# Designing a minibinder against the anti-sigma F factor antagonist

The target is the anti-sigma F factor antagonist from Heliobacteriaceae.

Target sequence: MDIDRNGNALVVRLQGEIDLCAAEALRPRLDKEIERQKAKHLVFNLRGVDFIDSSGIGFILGRYKRVKALGGKVALAGPTRSVHRIIELSGMYKLMEGYANEVEALRALEGGKTG

Starting binder: QEALFESLEDLFEFIARIAPFQGDDGEELLERLRSLGPEARRELIREYFRGNDELADFFVDEAEALENR

The predicted pose of the binder on its target:
Amino acid sequence: MDIDRNGNALVVRLQGEIDLCAAEALRPRLDKEIERQKAKHLVFNLRGVDFIDSSGIGFILGRYKRVKALGGKVALAGPTRSVHRIIELSGMYKLMEGYANEVEALRALEGGKTG
Amino acid sequence: QEALFESLEDLFEFIARIAPFQGDDGEELLERLRSLGPEARRELIREYFRGNDELADFFVDEAEALENR
């Protein structure tokens, strides 16, 4: 897991399978960085992610709820075909916007119009 | 409390979409969620997602938010 600040967004780059073990390992690190960096928005870069199970869905939804409570947005960037299907079937696209890559996600979050 | 979903029905449908990822039938879970009162369905959610605390907590918290508005 790689975490970078880019303007008002925190970029988290995930790899491999996001299952129960991964979620338990990643959660304390990401939560700490969200609070420490005080970035408003969060980008999940999913390019390196091969699979997400229900625990991985919970991990993403938990960060979504946290960021949304602080007035920010969460973007899902660069999922593989299989992970895109998981996001679609689980209904997570109803809550979070998807983007082809990290650059597009960051541009949308930075240049977004106030609604 | 700000709710993330527009209604309890929307939440229940979302929960039911997650059930297959645990190897279960979402239609049966959806029917049970619709038929139970607030306390019983929160207990169902906790039991159903036992071992997946973050997901269970997400759904229970959202159900409470929708019930209380």

All structures and outcomes described here are computed predictions, and none has been measured in an experiment.

## Round 1

What happens when the binder takes F21L in helix 1 and D61Y in helix 4? The modelled interface deteriorates sharply.

Binder F21 nestles among target S54, I57, I86, L89 and S90, whereas the smaller leucine reaches only I86. Binder Y61 still touches target K65 but cannot form aspartate's salt bridge. Either loss could be responsible. The starting binder remains the template, the best design so far, and changes are carried forward only when they improve on it.

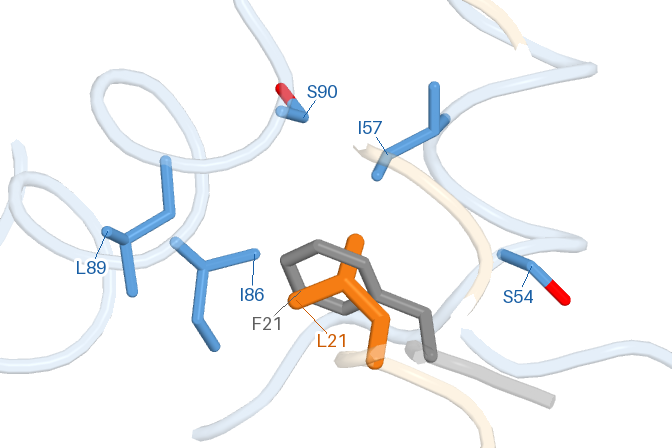
F21L among target S54, I57, I86, L89 and S90, with the old side chain gray, the new one orange and target residues blue. These views use one predicted model apiece and draw its polar contacts as dashes; some don't hold up in repeat predictions, and the text doesn't count them.

## Round 2

How does the binder fare with L4Y in its opening loop and L55Q in helix 4? Computed binding drops steeply.

Like leucine, binder Y4 lies against target Y64, K65 and K68. Binder Q55 stays beside target G58 and trades packing against S54 for a hydrogen bond to its backbone. Some new packing appears elsewhere, but binder R17 loses its hydrogen bonds to the backbone of target E88 and L89, suggesting a costly shift in the fit.

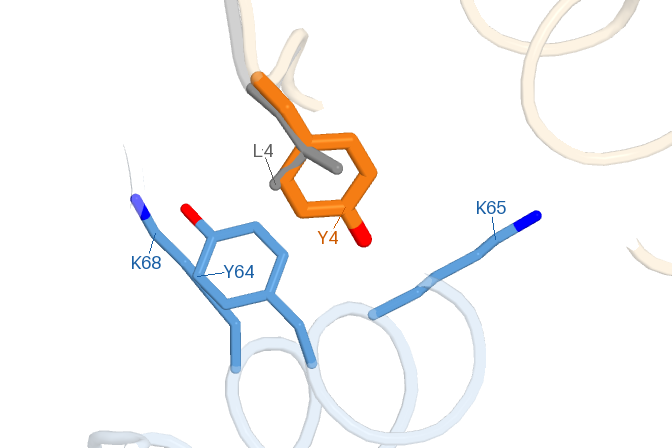
L4Y beside target Y64, K65 and K68.

## Round 3

What does the calculation make of F21G together with the loop change N52I? It strongly disfavors them.

Glycine has no side chain to replace the ring, and binder position 21 loses all steady contact. Binder I52 touches target S54 and S55, but its hydrocarbon side chain cannot reproduce asparagine's hydrogen bonds to S54. The hydrogen bonds from binder R17 disappear too.

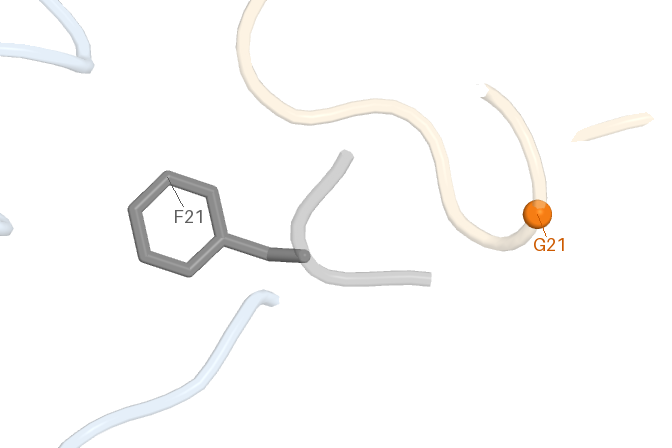
F21G, with the old binder laid onto the new pose and no target residue near enough to draw.

## Round 4

Do I18A in helix 1 and D61S help or hurt? The pair is predicted to be very damaging.

Binder I18 rests against target I57 and S90, which alanine appears too short to reach. Binder S61 replaces the salt bridge to target K65 with a hydrogen bond. Neighboring binder E62 takes up a salt bridge to that lysine, yet this does not rescue the design.

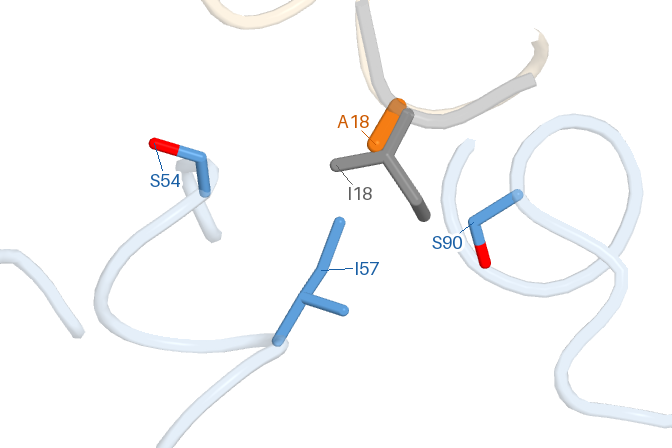
I18A with target S54, I57 and S90.

## Round 5

What follows from pairing N52Y with E54K in helix 4? By the model, this variant is far less likely to bind.

It cannot be placed reliably on the target, so only the old contacts offer clues. Binder E54 forms salt bridges with target R27 and R63, which would probably repel a lysine. A bulky tyrosine may also be unable to copy the hydrogen bonds between binder N52 and target S54.

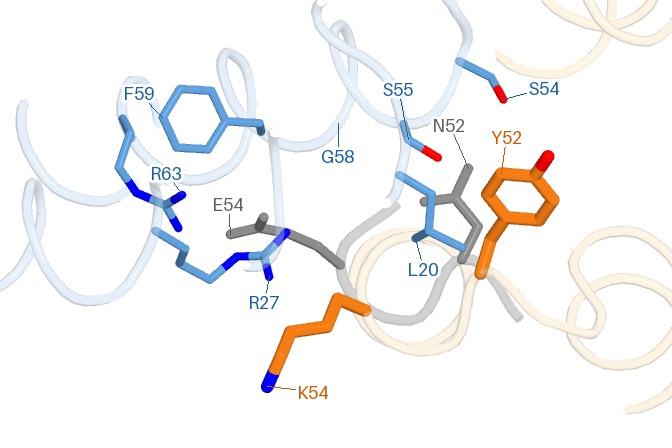
E54K and N52Y, with target residues including R27, S54, S55 and R63.

## Round 6

How does the interface respond to L4Y combined with F14Y in helix 1? It deteriorates greatly in the model.

Binder F14 occupies a largely nonpolar patch formed by target L61, G91, M92 and L95. Tyrosine hydrogen-bonds to the backbone of target S90 but leaves L61, M92 and L95, plausibly a poor exchange. Binder Y4 also lacks leucine's contact with target K65.

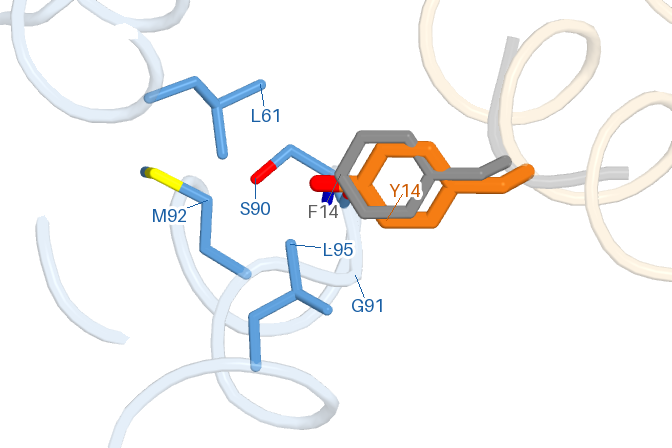
F14Y among target L61, S90, G91, M92 and L95.

## Round 7

Which way does computed binding move with N52Y and the helix 4 change F58D? It goes down heavily.

The model finds no dependable arrangement for this complex. In the template, binder F58 leans on target L61 and K65. Aspartate might seem a natural partner for lysine, but it offers little to cover a leucine. Since N52Y also removes a hydrogen-bonding asparagine, the cause stays open.

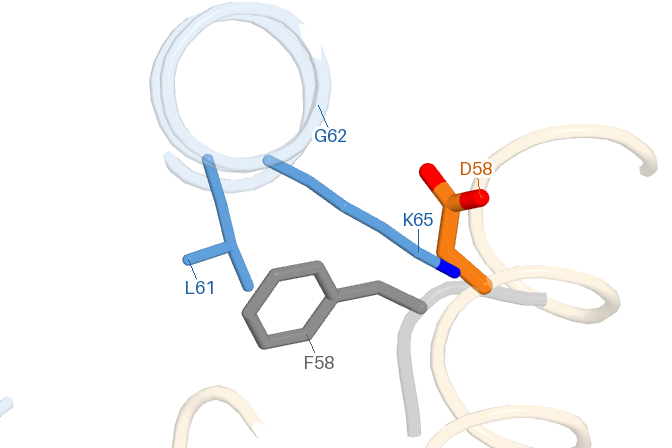
F58D near target L61, G62 and K65.

## Round 8

What comes of I18V alongside D53P in helix 4? The modelled interface improves, and both changes enter the template.

Valine retains a branched, nonpolar side chain at binder position 18, keeping target I57 while letting go of S90. Binder Q22 loses its hydrogen bond to target S54, and binder position 53 has no steady target contact before or after. These contacts do not explain the gain. Proline might stiffen the start of the helix, but neither change is tested alone.

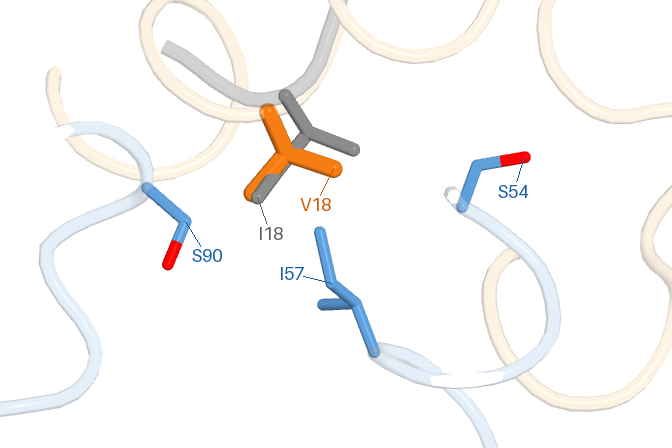
I18V with target S54, I57 and S90.

## Round 9

How do F14Y and R17V, both in helix 1, compare with the new template? They are heavily disfavored by the calculation.

Binder Y14 again bonds to the backbone of target S90, this time keeping L61 and L95 but still losing M92. Binder V17 touches target S90 and cannot hydrogen-bond to the backbone of E88 and L89. Removing arginine's positive charge from near target K94 apparently does not compensate.

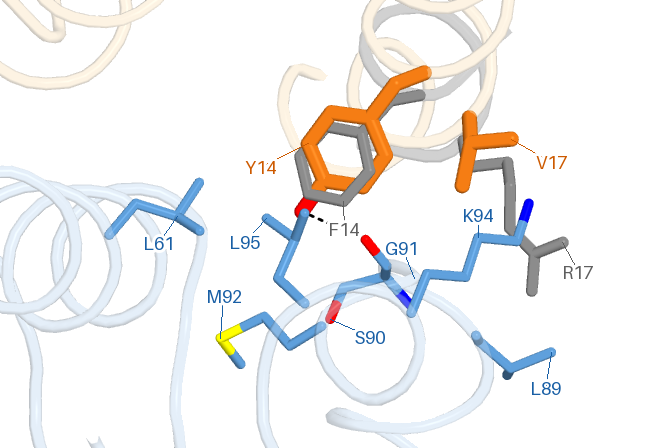
F14Y and R17V, with target residues including L89, S90, M92 and K94.

## Round 10

What is the effect of L4Y with F58R? The binder becomes much less likely to bind, by the model.

Its position on the target is now uncertain. In the template, binder L4 touches target Y64, while binder F58 covers target L61 and K65. Arginine would replace that nonpolar ring with a positive charge close to a lysine, a likely mismatch.

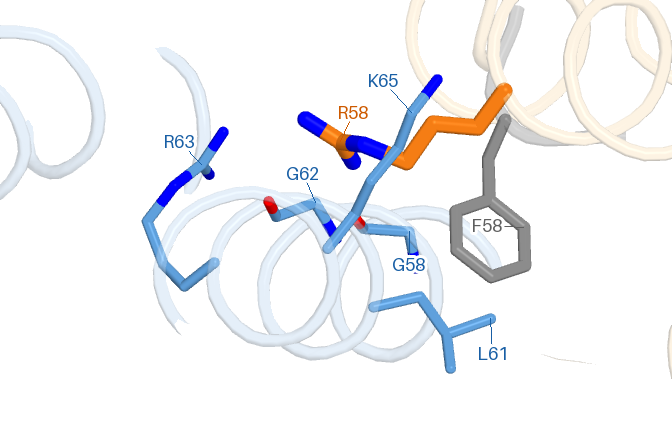
F58R laid onto the earlier design's pose, near target G58, L61, G62, R63 and K65.

## Round 11

Where do F5N, in the opening loop, and D61K take computed binding? It falls a long way.

No trustworthy pose emerges, but the template suggests why. Binder F5 makes a nonpolar contact with target L95, for which asparagine is poorly suited. Reversing the charge of binder D61 would turn its attraction to target K65 into repulsion.

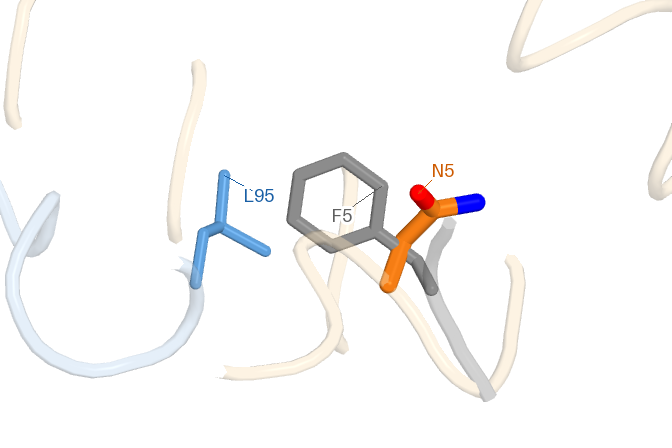
F5N laid onto the earlier design's pose, beside target L95.

## Round 12

How does the calculation judge Q1S, at the binder's tip, with F21I? It disfavors the pair, though less severely than the earlier setbacks.

Neither residue at binder position 1 steadily touches the target. Binder I21 keeps target I57, I86 and S90 and adds D53, but loses S54 and L89. Binder Q22 regains its hydrogen bond, while binder V18 parts from target I57. Isoleucine seems to fill the ring's place only partly.

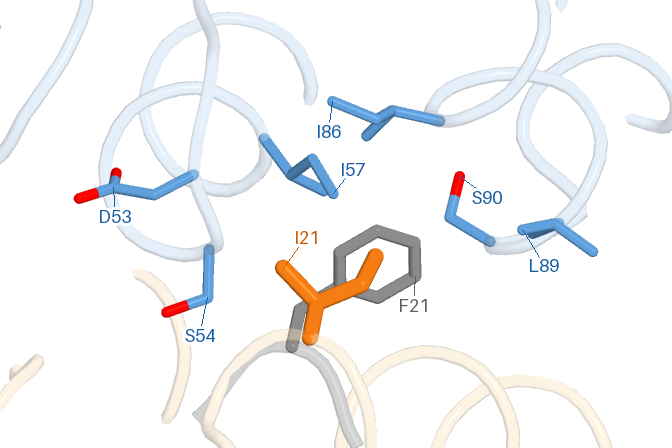
F21I among target D53, S54, I57, I86, L89 and S90.

## Round 13

What do N52Q and F58Y do to the modelled interface? It deteriorates markedly.

Binder Y58 preserves the contacts with target L61 and K65. Binder Q52, just one carbon longer than asparagine, touches target S54 and S55 without hydrogen bonding. Binder R17 also loses its hydrogen bonds, and binder V18 leaves target I57. Similar chemistry, it appears, does not guarantee the same geometry.

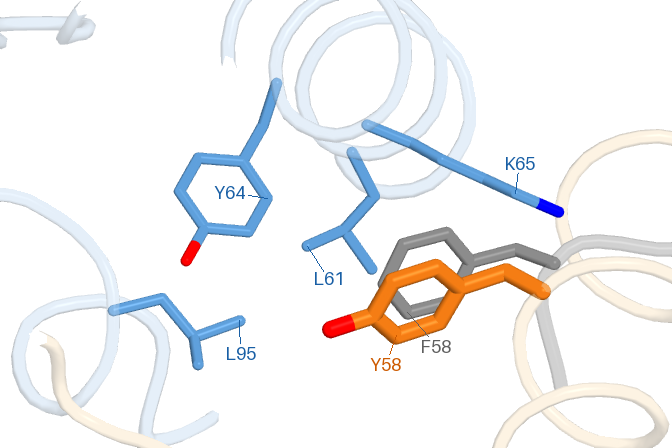
F58Y beside target L61, Y64, K65 and L95.

## Round 14

What if R17Y accompanies F21I? The combination is predicted to be severely damaging.

The model cannot settle on a placement, so the new contacts are unknown. F21I does less harm when paired with Q1S on the same template. That hints at an added cost from R17Y, perhaps because tyrosine cannot reproduce arginine's hydrogen bonds to the backbone of target E88 and L89.

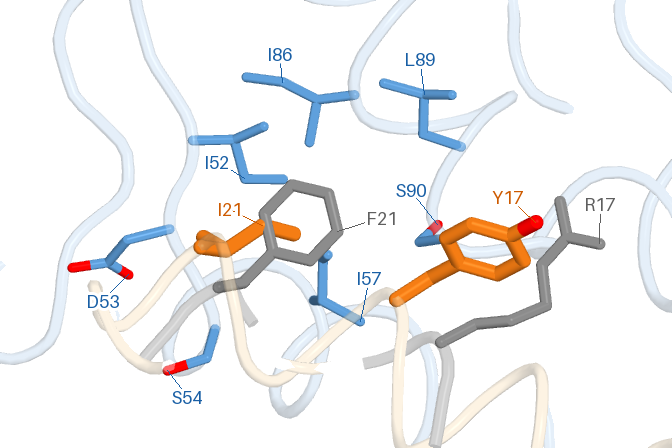
F21I and R17Y, with target residues including S54, I57, I86, L89 and S90.

## Round 15

Is the binder more or less likely to bind with F14I and F21Y? Far less, according to the model.

There is no reliable structure to inspect. Isoleucine may be unable to span target L61, M92 and L95 as binder F14 does. At binder position 21, tyrosine would bring a polar hydroxyl toward the nonpolar target residues I57, I86 and L89.

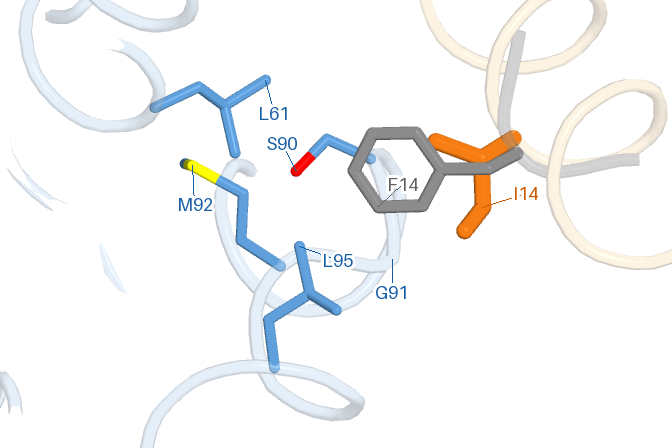
F14I laid onto the earlier design's pose, among target L61, S90, G91, M92 and L95.

## Round 16

How do Q22R in helix 1 and D61F play out? Computed binding goes down sharply, and the binder's placement becomes doubtful.

In the template, binder Q22 sits against target S54, where a long, charged arginine may fit poorly. Phenylalanine at binder position 61 cannot form the salt bridge with target K65, a limitation it shares with the tyrosine, serine and lysine tried there.

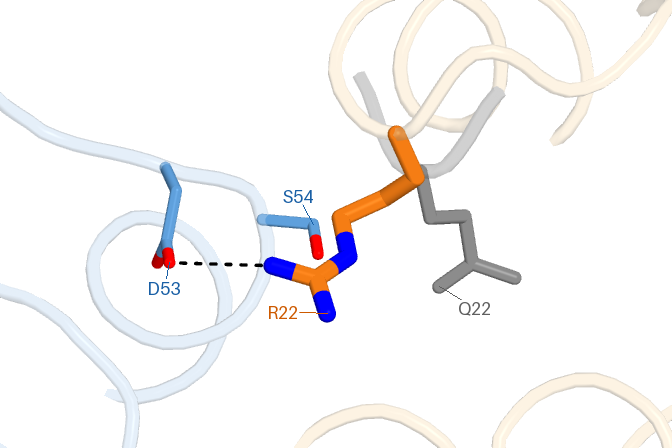
Q22R near target D53 and S54.

## Round 17

What results from F14L together with E54Q? The calculation disfavors them by a wide margin and yields no convincing pose.

Leucine keeps binder position 14 nonpolar but lacks the broad face of a ring. Glutamine roughly preserves the shape of binder E54 while removing the charge that pairs with target R27 and R63. The missing ring, the missing charge or both may matter.

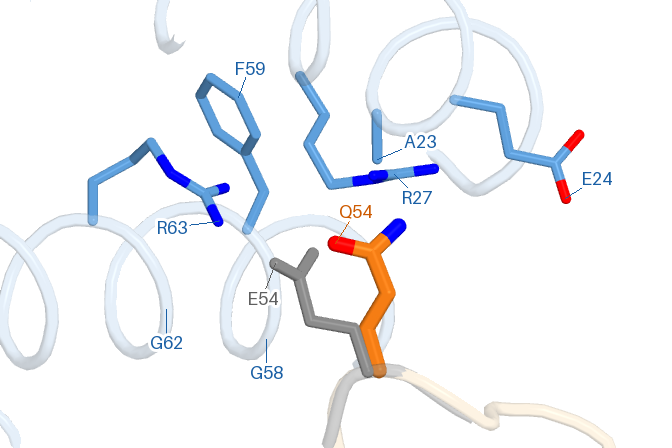
E54Q, with target residues including R27, G58, G62 and R63.

## Round 18

What is the verdict on the loop changes L4F and D24L? They are predicted to be advantageous, and both join the template.

Binder L4 touches only target Y64 in the preceding template, whereas phenylalanine also reaches K65 and K68, plausibly lying along their hydrocarbon stems. Binder F58 gains target Y64, and binder V18 switches from target I57 to S90. Binder N52 now bonds only to the backbone of target S54. Broader packing may explain the gain, although binder position 24, without steady target contact in either form, could contribute indirectly.

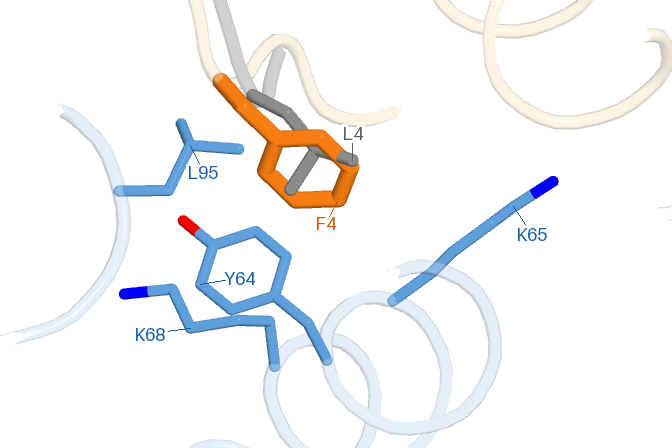
L4F beside target Y64, K65, K68 and L95.

## Round 19

How does the template respond to F14Y with V18L? The modelled interface deteriorates badly, so neither change is kept.

Binder L18 retains target S90 and adds I57. Binder Y14, however, gives up target L61, M92 and L95 while bonding to the backbone of S90. Every variant carrying F14Y loses target M92, which suggests that the hydroxyl displaces the ring, although this change is never tested alone.

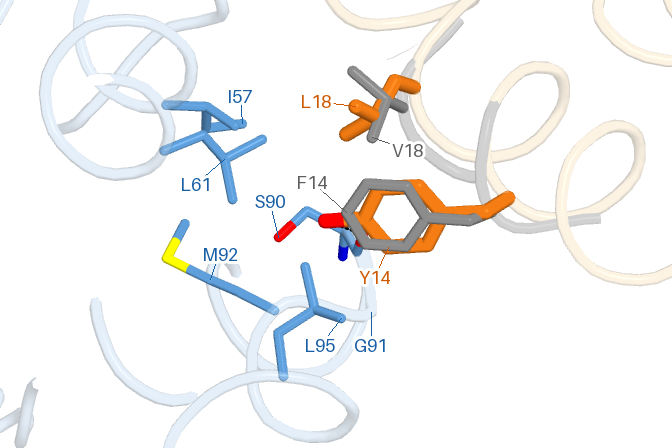
F14Y and V18L with target I57, L61, S90, G91, M92 and L95.

## What this target wants from a binder

The best design carries L4F, I18V, D24L and D53P, and the calculation strongly favors it over the start, with a confidently predicted interface.

Final binder: QEAFFESLEDLFEFIARVAPFQGLDGEELLERLRSLGPEARRELIREYFRGNPELADFFVDEAEALENR

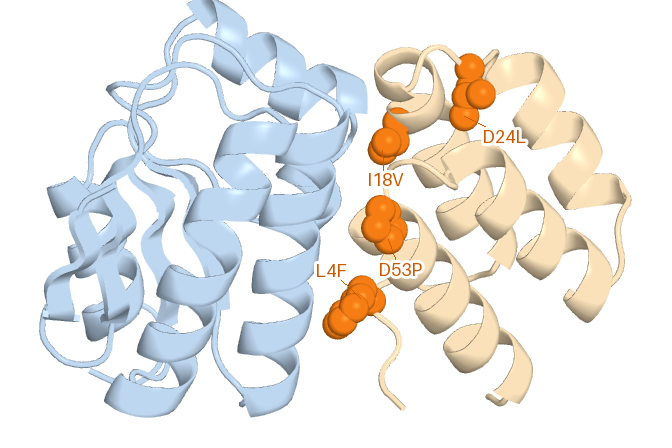
The final complex, with the target pale blue, the binder pale orange and side chains that differ from the start as orange spheres.

Because the changes come in pairs, the preferences of individual positions are inferences. The predictions favor phenylalanine on the target's nonpolar surfaces: binder F14 against target L61, M92 and L95, binder F21 against target I57, I86 and L89, and binder F58 against target L61, Y64, K65 and L95. Binder F4 extends this cover across target Y64, K65 and K68, and binder F5 meets target L95. A branched, nonpolar valine suits binder position 18 in the company of P53.

Around these rings, the predictions favor closely matched polar partners. Binder R17 bonds to the backbone of target E88 and L89, and binder N52 to that of target S54. Acidic side chains answer the target's positive charges, with binder E54 facing target R27 and R63, and binder D61 facing target K65.

The calculation disfavors designs that shrink the central rings or add hydroxyls to them, neutralize or reverse those acids, or replace binder R17 or N52. A new hydrogen bond is a poor guide to predicted improvement when it comes at the expense of nonpolar packing.